# Reshaping a Minibinder Surface Against an HSP90-like ATPase Domain Protein

The target is a histidine kinase/HSP90-like ATPase domain-containing protein from Paraconexibacter.

Target sequence: MTGAEPTTLAARQLDGVRLDLAIGPLLAPALARTVGALAARADLTLDRLDDAVLVADAISHGATAEAVDDRLPIRVETRPGALTLRIGPLRDGGARRLLDGADDAVPGAQIIQRLASRARVSGGGSRNEYLVVELLQEGTP

Starting minibinder, 91 residues: RRRRRRSGGEDESTFIFRLSPNRTLEIRITRNGDIYRPVVTLREDDDEEEEEEEEDEELPPNAVRLPIPPSKNPEDVLDQARFVLRRLAAN

This is the structural model for those sequences.
């Protein structure tokens, strides 16, 4: 008998998920539901879970124009008190546009910047640019 | 404007969940026109390695398909896929 009983790791069975979503009507609801489920498994409070879903929705709507080959690869990873989304590869400059809300005031950029604990562009160049967004269950700094 | 609308069977979305080190749940949803058709496959790796498959009549590698009815409503498909996922994760 192991001393810790880690074999009851049903919570570990959904530590993360890899999505490869086609641009279209499935994208926003699929991402929001996945993020909501994983935020709950990461033990985020209901308020932070709501924040994560809003961030997911913002990403879904803003990323449509930045997808390569009409597909949006997304990785969602969790650890206790934290949820991380990695979106990409995106079109060159696309992660920056998602984060900054360049032209027509991408509606979701303010949501991402206000609600995410961290948001950054990773990588660079064509087909190698990612948006990385992290939501933590910490209080406001 | 170069949107593609007339392609059939081209829209496919994939969700890959690692349920355990050797169990992977894959949900694949294809869209043809207005109809979403999901396929859920549970794979279990036996012997850790499977580099190459042939057309063995015996079987694909330890994979089980769990059919979900197609639907014109993507949220119905997502709800059904979540139900299947929940049952598999509970085991």

The structures and binding effects described here all come from computation; no experimental measurements were used.

## R18P/L19E/E75D/A89V

This variant changed two neighbours in the binder's first strand, Arg18 and Leu19, and two residues in its helix, Glu75 and Ala89. It was predicted to weaken binding relative to the parent, here the starting design. In the parent, Arg18, Leu19 and Ala89 only grazed the target, while Glu75 packed against target Pro29 and Arg33 and formed a salt bridge with Arg33. The variant's modelled pose was too uncertain to show what the new residues did. Proline cannot donate a backbone hydrogen bond, which may have disturbed the strand, but the four mutations were not separated. The parent was kept.

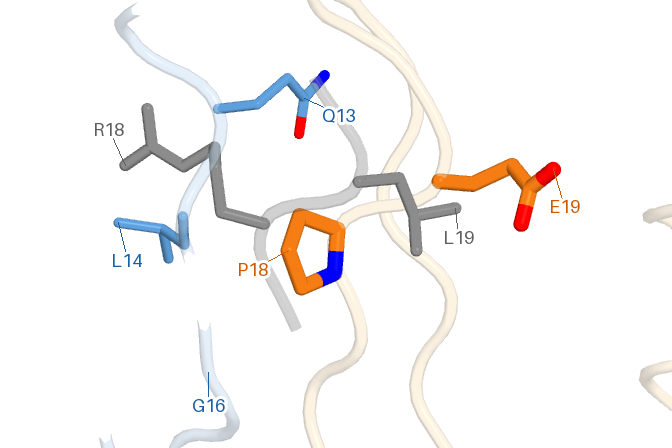
Close-up of R18P and L19E, with the old side chains in gray, the new ones in orange and target residues Gln13, Leu14 and Gly16 in blue. Here and below, any dashes link polar atoms that lie close in one sampled model; the text follows the consensus of the predictions, so the two can differ.

## F17L/L78H/R82K/A89Q

Here Phe17 in the first strand was mutated together with three helix residues, Leu78, Arg82 and Ala89. The variant was predicted to weaken binding greatly. In the parent, Phe17 packed against target Leu14 and Val17, and Leu78 against target Leu26, Pro29, Ala30 and Arg33; Arg82 and Ala89 made only marginal contact. No reliable pose emerged for the variant. Placing polar histidine where leucine had met a largely nonpolar surface is a plausible contributor, though the group of mutations hides each one's share. The parent was unchanged.

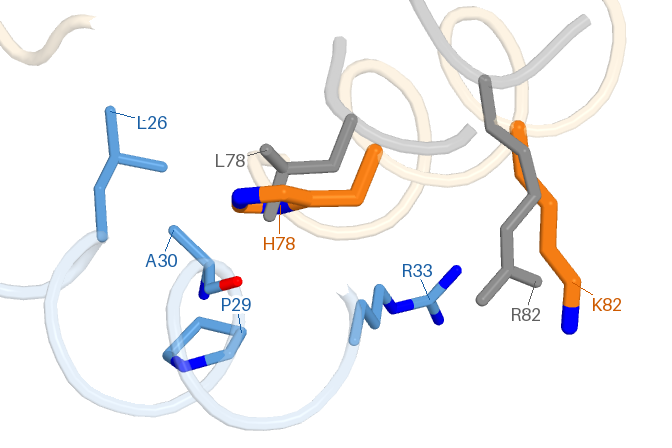
Close-up of L78H and R82K, with target residues Leu26, Pro29, Ala30 and Arg33.

## I16K

Ile16 lies in the binder's first strand, where its backbone hydrogen-bonded with the backbone of target Arg18. Mutation to lysine was predicted to leave binding about the same. Lys16 kept that backbone pairing, while Glu75, at a distance in sequence, lost its packing against target Arg33. The retained pairing probably matters more here than the identity of the side chain. The mutation was not carried forward.

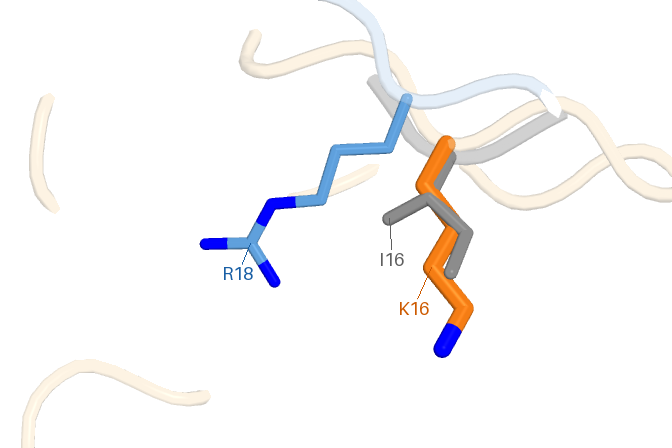
Close-up of I16K, with target residue Arg18.

## L78Y

This single mutation replaced the helix's Leu78 with tyrosine, and it was predicted to weaken binding. The leucine had packed against target Leu26, Pro29, Ala30 and Arg33. Tyr78 kept only Ala30 and Arg33 as packing partners, but its side chain gained hydrogen bonds to the backbone of target Ala30 and to target Thr34. The new polar contacts apparently did not repay the lost nonpolar contact with Leu26 and Pro29. Leu78 stayed in the parent.

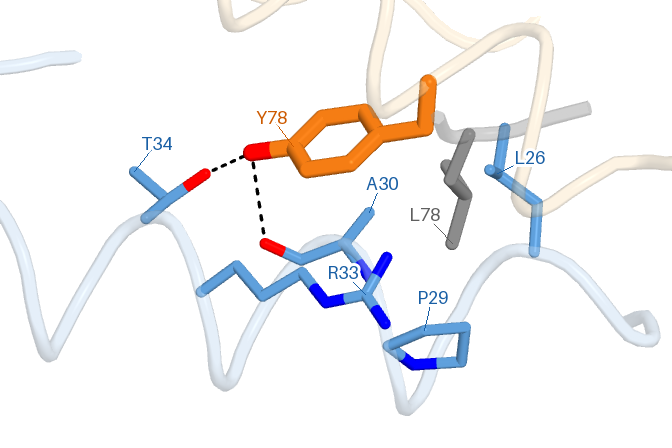
Close-up of L78Y, with target residues Leu26, Pro29, Ala30, Arg33 and Thr34.

## D11L/S13E/F17R/L78F

Three first-strand residues, Asp11, Ser13 and Phe17, were changed along with Leu78 in the helix. Binding was predicted to be far weaker than the parent's. Asp11 had made only slight contact with target Ala22. Ser13 had packed against target Leu21 and used its side chain to hydrogen-bond to the backbone of Ala22. Phe17 had packed against target Leu14 and Val17, and Leu78 had its four partners on the target helix region. The variant gave no trustworthy pose. Arginine's charge is a poor match for the nonpolar Leu14 and Val17, a possible part of the loss, but no single mutation can be blamed. The parent stood.

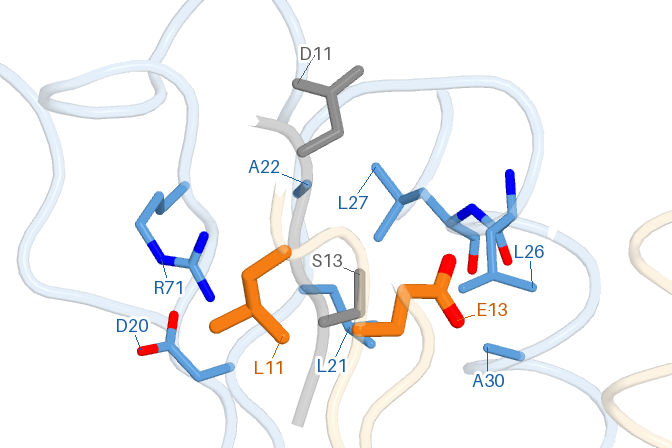
Close-up of S13E and D11L, with the variant laid onto the earlier design's pose and target residues Asp20, Leu21, Ala22, Leu26, Leu27, Ala30 and Arg71.

## A89V

Ala89, near the end of the binder's helix, was enlarged to valine. Predicted binding was essentially unchanged. The alanine had brushed against target Ala10; Val89 instead packed against target Arg41. A small nonpolar side chain may gain little from a charged neighbour. The parent kept Ala89.

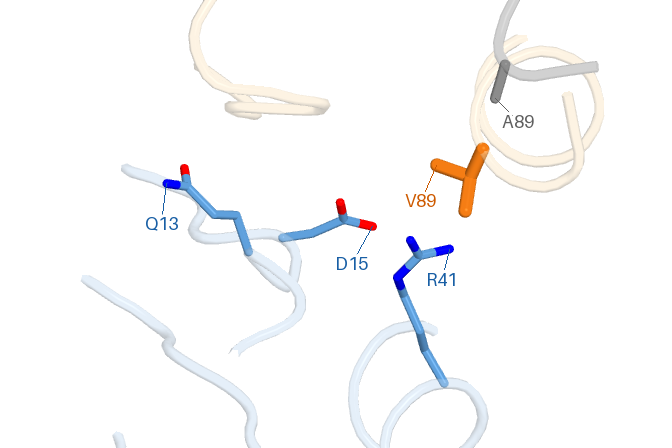
Close-up of A89V, with target residues Gln13, Asp15 and Arg41.

## F15L

Phe15 in the first strand was replaced by leucine, and the mutation was predicted to strengthen binding. Phenylalanine had packed against target Leu19, Leu21 and Ala30; Leu15 kept the two leucines and lost the alanine. Fewer contacts do not explain a gain. One inference is that the smaller aliphatic side chain suits this nonpolar patch better than the bulky aromatic ring. F15L was carried forward into the new parent.

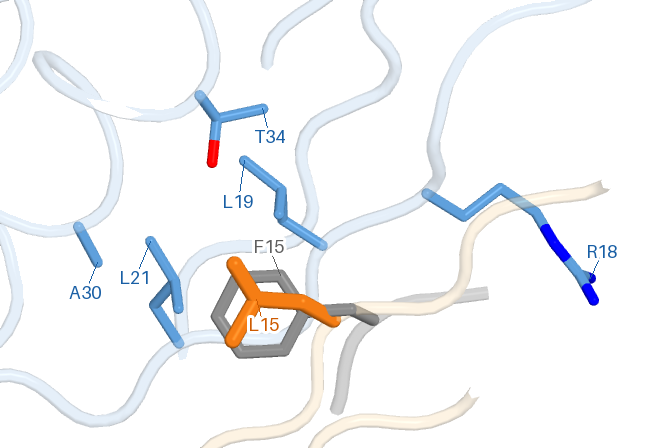
Close-up of F15L, with target residues Arg18, Leu19, Leu21, Ala30 and Thr34.

## E75D

With Leu15 in place, Glu75 in the helix was shortened to aspartate. The effect on predicted binding was negligible. Glutamate had packed against target Pro29 and Arg33 and formed a salt bridge with Arg33. Asp75 gave up Pro29 but kept both its packing and its salt bridge with Arg33. Preserving the negative charge opposite arginine probably accounts for the small effect. The parent retained Glu75.

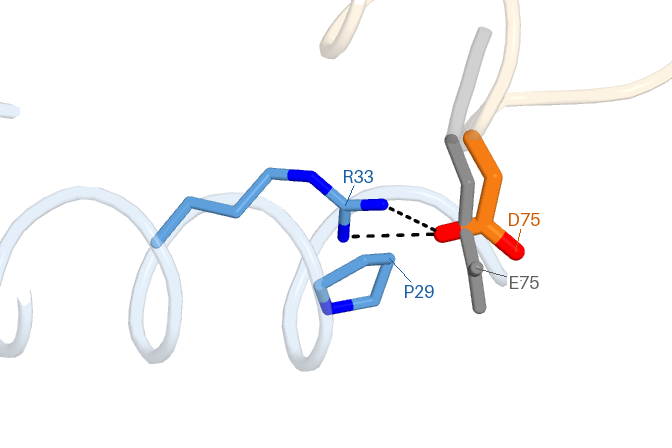
Close-up of E75D, with target residues Pro29 and Arg33.

## I16E

Position 16 in the first strand was tested again, this time with glutamate, and binding was predicted to stay about level with the parent. The backbone pairing with target Arg18 persisted, and the Glu16 side chain also packed against that arginine. As with lysine, keeping the backbone contact seems to have made the position tolerant. The parent kept Ile16.

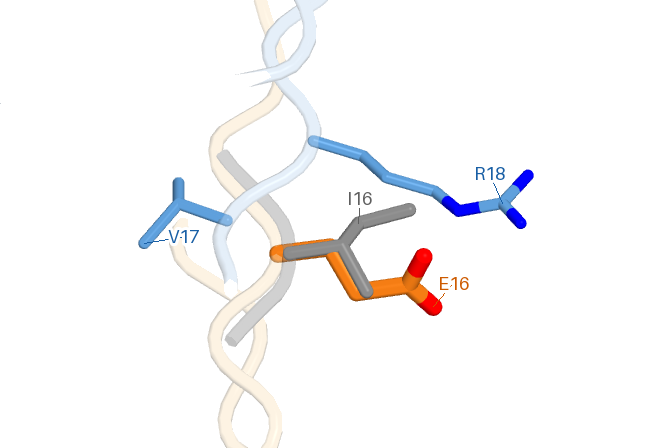
Close-up of I16E, with target residues Val17 and Arg18.

## R82M

Arg82, on the binder's helix, was changed to methionine. This mutation was predicted to strengthen binding. The arginine had barely met target Arg33, whereas Met82 packed against it. Removing one of two like charges while keeping a long, flexible side chain is a likely reason. The new parent therefore carried F15L and R82M.

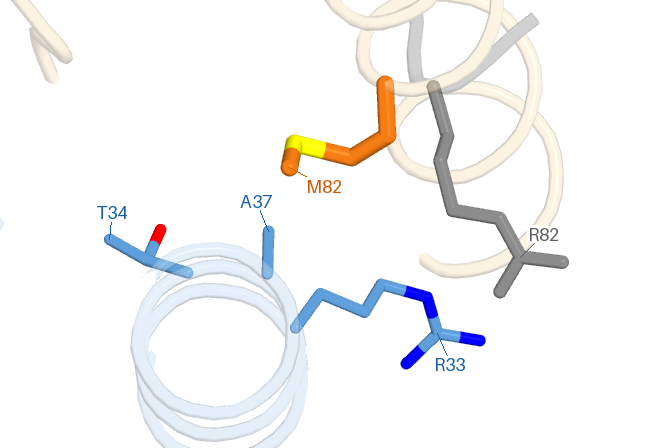
Close-up of R82M, with the old binder laid onto the new pose and target residues Arg33, Thr34 and Ala37.

## P74L

Pro74, at the start of the helix's contact surface, was mutated to leucine, with no appreciable change in predicted binding. Proline had packed against target Pro25 and Leu26. Leu74 kept both and added Pro29, but neighbouring Glu75 lost its own contact with Pro29. One nonpolar contact may simply have replaced another. Pro74 remained in the parent.

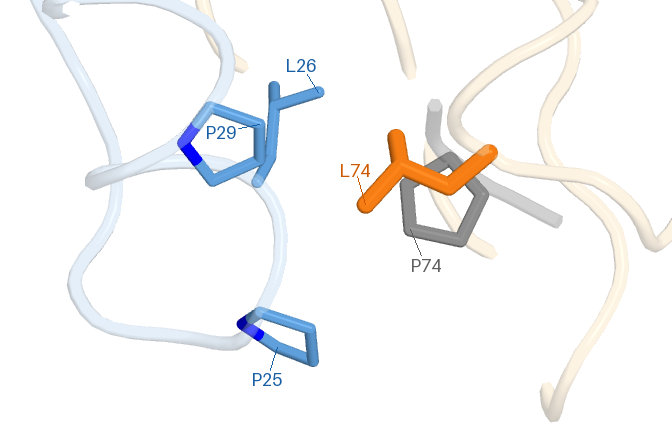
Close-up of P74L, with target residues Pro25, Leu26 and Pro29.

## L85T

Leu85, farther along the helix, became threonine. Binding was predicted to remain about the same. In this parent, Leu85 had no lasting contact with the target, and Thr85 found none either. With nothing gained or lost at the interface, a neutral result is unsurprising. The parent kept Leu85.

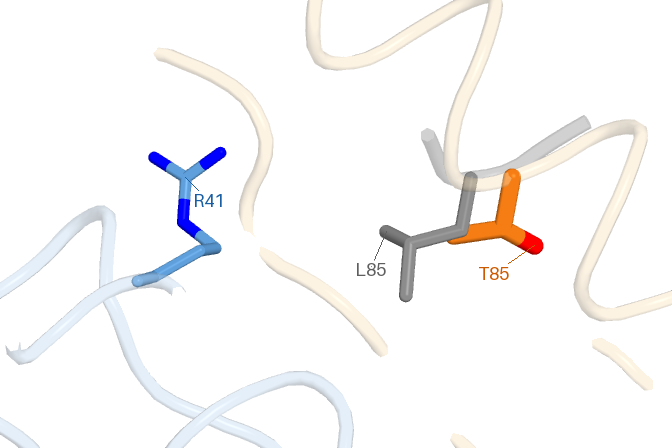
Close-up of L85T, with target residue Arg41.

## L19E/E75R/R87Q/L88R

This variant combined Leu19 in the first strand with Glu75, Arg87 and Leu88 in the helix, and was predicted to weaken binding. Glu19 formed a new salt bridge with target Arg41, where Leu19 had held no stable contact. Arg75 still packed against target Pro29 and Arg33, but the parent's salt bridge with Arg33 gave way to two positive charges close together. Positions 87 and 88 had no lasting target contact before or after. The charge reversal at 75 is the likeliest liability, though it was not isolated. The parent was retained.

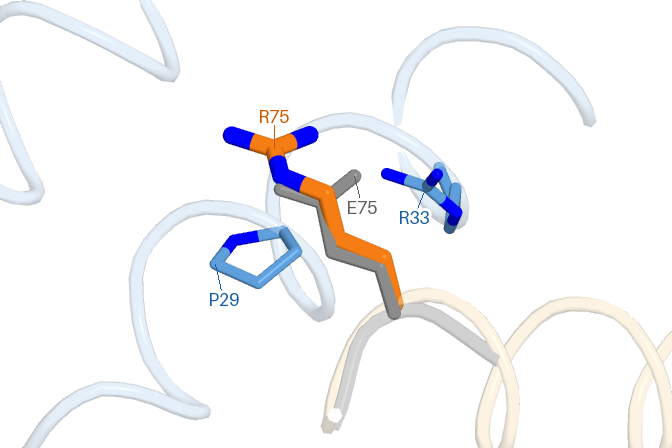
Close-up of E75R, with target residues Pro29 and Arg33.

## T14W

Thr14 in the first strand was replaced by tryptophan, and predicted binding hardly moved. The backbone pairing with target Asp20 survived the mutation. Trp14 also packed against target Arg18 and Asp20, and Tyr36 elsewhere in the binder gained packing against target Leu26. The contacts do not explain why these additions brought no benefit. The parent kept Thr14.

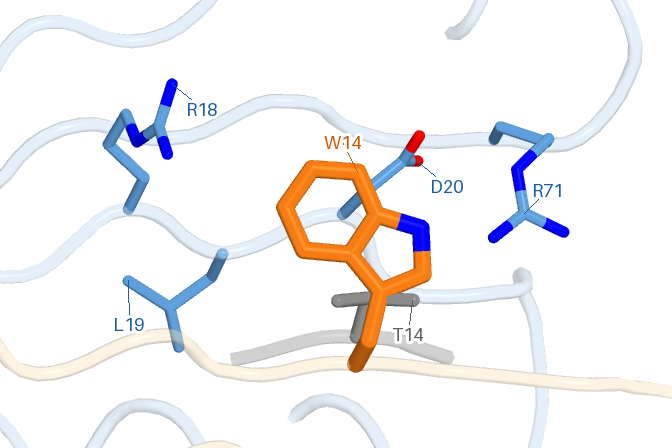
Close-up of T14W, with target residues Arg18, Leu19, Asp20 and Arg71.

## L19F

Leu19, also in the first strand, was changed to phenylalanine. The variant was predicted to bind about as well as the parent. Leu19 had made no lasting contact; Phe19 packed against target Arg12 and Leu14. Nearby, binder Arg18 gained backbone pairing with target Asp15, and Ser20 with target Gln13. Why this larger set of contacts gave no advantage is not evident from the model. Leu19 stayed.

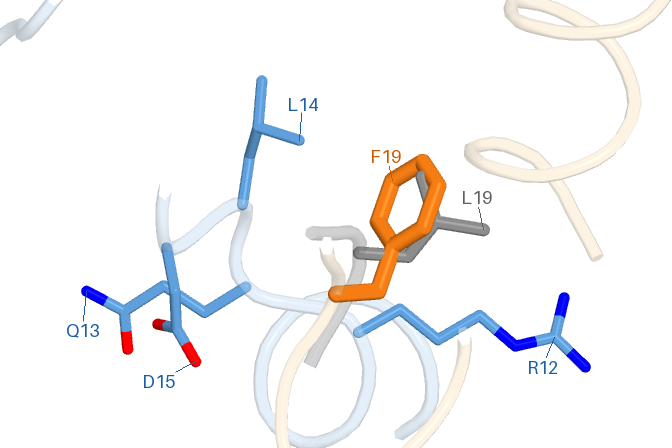
Close-up of L19F, with target residues Arg12, Gln13, Leu14 and Asp15.

## I16E/R18G/P74L/L85F

Two first-strand mutations, at Ile16 and Arg18, were joined with two in the helix, at Pro74 and Leu85. Together they were predicted to strengthen binding. Glu16 kept its backbone pairing with target Arg18 and formed a salt bridge with it. Binder Arg18 had packed against target Gly16 and paired with its backbone; Gly18 kept the pairing and added one with Asp15. Leu74 reached Pro29 as well as Pro25 and Leu26, while Glu75 lost Pro29. Phe85 packed against target Leu14, which Leu85 had not steadily touched in this parent, and the backbone of Ala89 gained a hydrogen bond to target Arg41.

I16E and P74L had each been neutral alone in earlier parents, so the gain may come from R18G, L85F or the combination. Opposite charges at Glu16 and target Arg18 may contribute. All four mutations entered the new parent.

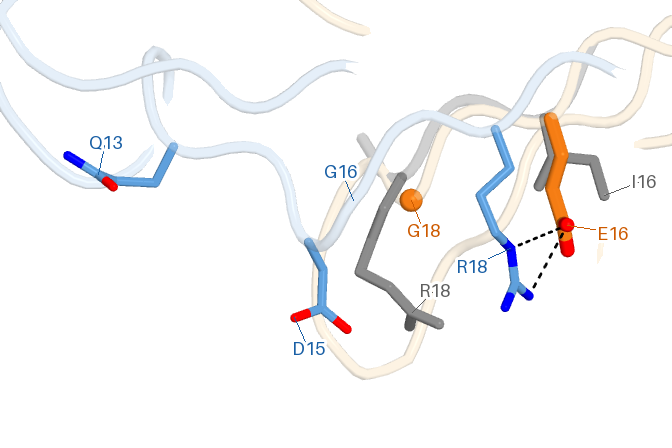
Close-up of R18G and I16E, with target residues Gln13, Asp15, Gly16 and Arg18.

## G18L/E75D/L78M/R86H

Gly18 in the first strand was mutated along with Glu75, Leu78 and Arg86 in the helix. The variant was predicted to weaken binding. Leu18 packed against target Leu14 and kept pairing with Gly16, but lost the pairing with Asp15. Asp75 preserved the salt bridge with Arg33. Met78 lost Pro29 while keeping Leu26, Ala30 and Arg33. His86 and Phe85 both gained packing against target Ala37. Those gains did not prevent the predicted loss, and the contacts do not show which mutation was responsible. The parent was left as it was.

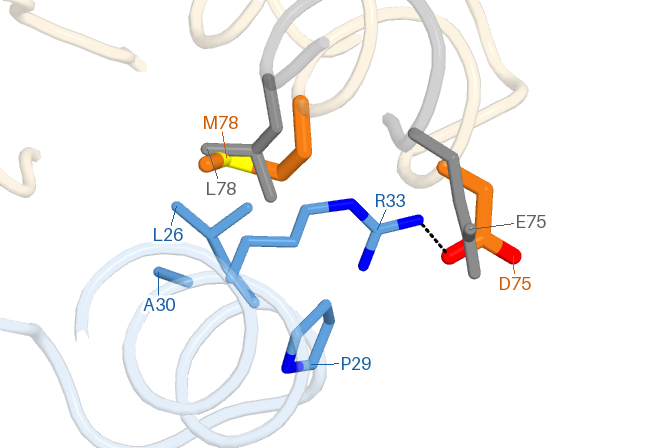
Close-up of L78M and E75D, with target residues Leu26, Pro29, Ala30 and Arg33.

## The overall best design

The best-ranked design carried F15L/I16E/R18G/P74L/R82M/L85F, and its predicted binding was far stronger than that of the starting design.

Final design: RRRRRRSGGEDESTLEFGLSPNRTLEIRITRNGDIYRPVVTLREDDDEEEEEEEEDEELPPNAVRLPIPPSKNLEDVLDQAMFVFRRLAAN

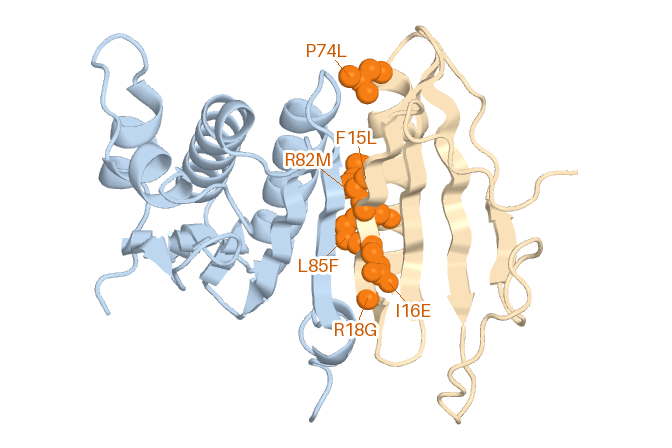
The whole final complex, with the target in pale blue, the binder in pale orange and the side chains that differ from the start shown as orange spheres.

## What this target wants from a binder

The predictions favor a binder that pairs its first strand with the target's strand and lays a mostly nonpolar helix face beside it. Along the strand, backbone pairing by positions 14, 16 and 18 recurs in the models. Positions 14 and 16 tolerated very different side chains when changed alone. Glycine at 18 belongs to the best design, but its own contribution is unproven. Position 15 favors leucine over phenylalanine against target Leu19 and Leu21. Phe17 is best kept as a nonpolar contact, with some doubt, since its replacements appeared only in groups.

On the helix, Leu78 looks central. It meets target Leu26, Pro29, Ala30 and Arg33, and tyrosine alone was predicted to weaken binding there; histidine, phenylalanine and methionine appeared only in weaker combinations. Position 75 favors a negative charge facing target Arg33: aspartate alone was neutral, while arginine appeared in a weaker group. Position 82 favors uncharged methionine near that same arginine. Leucine at 74 and phenylalanine at 85 offer nonpolar contact, but leucine was neutral alone and phenylalanine was never tested alone.

The predictions advise against placing positive charge near target Arg33 or trading Leu78's nonpolar packing for polar contacts. They also caution against counting contacts as gains: tryptophan at 14 and phenylalanine at 19 both added contacts without improving predicted binding.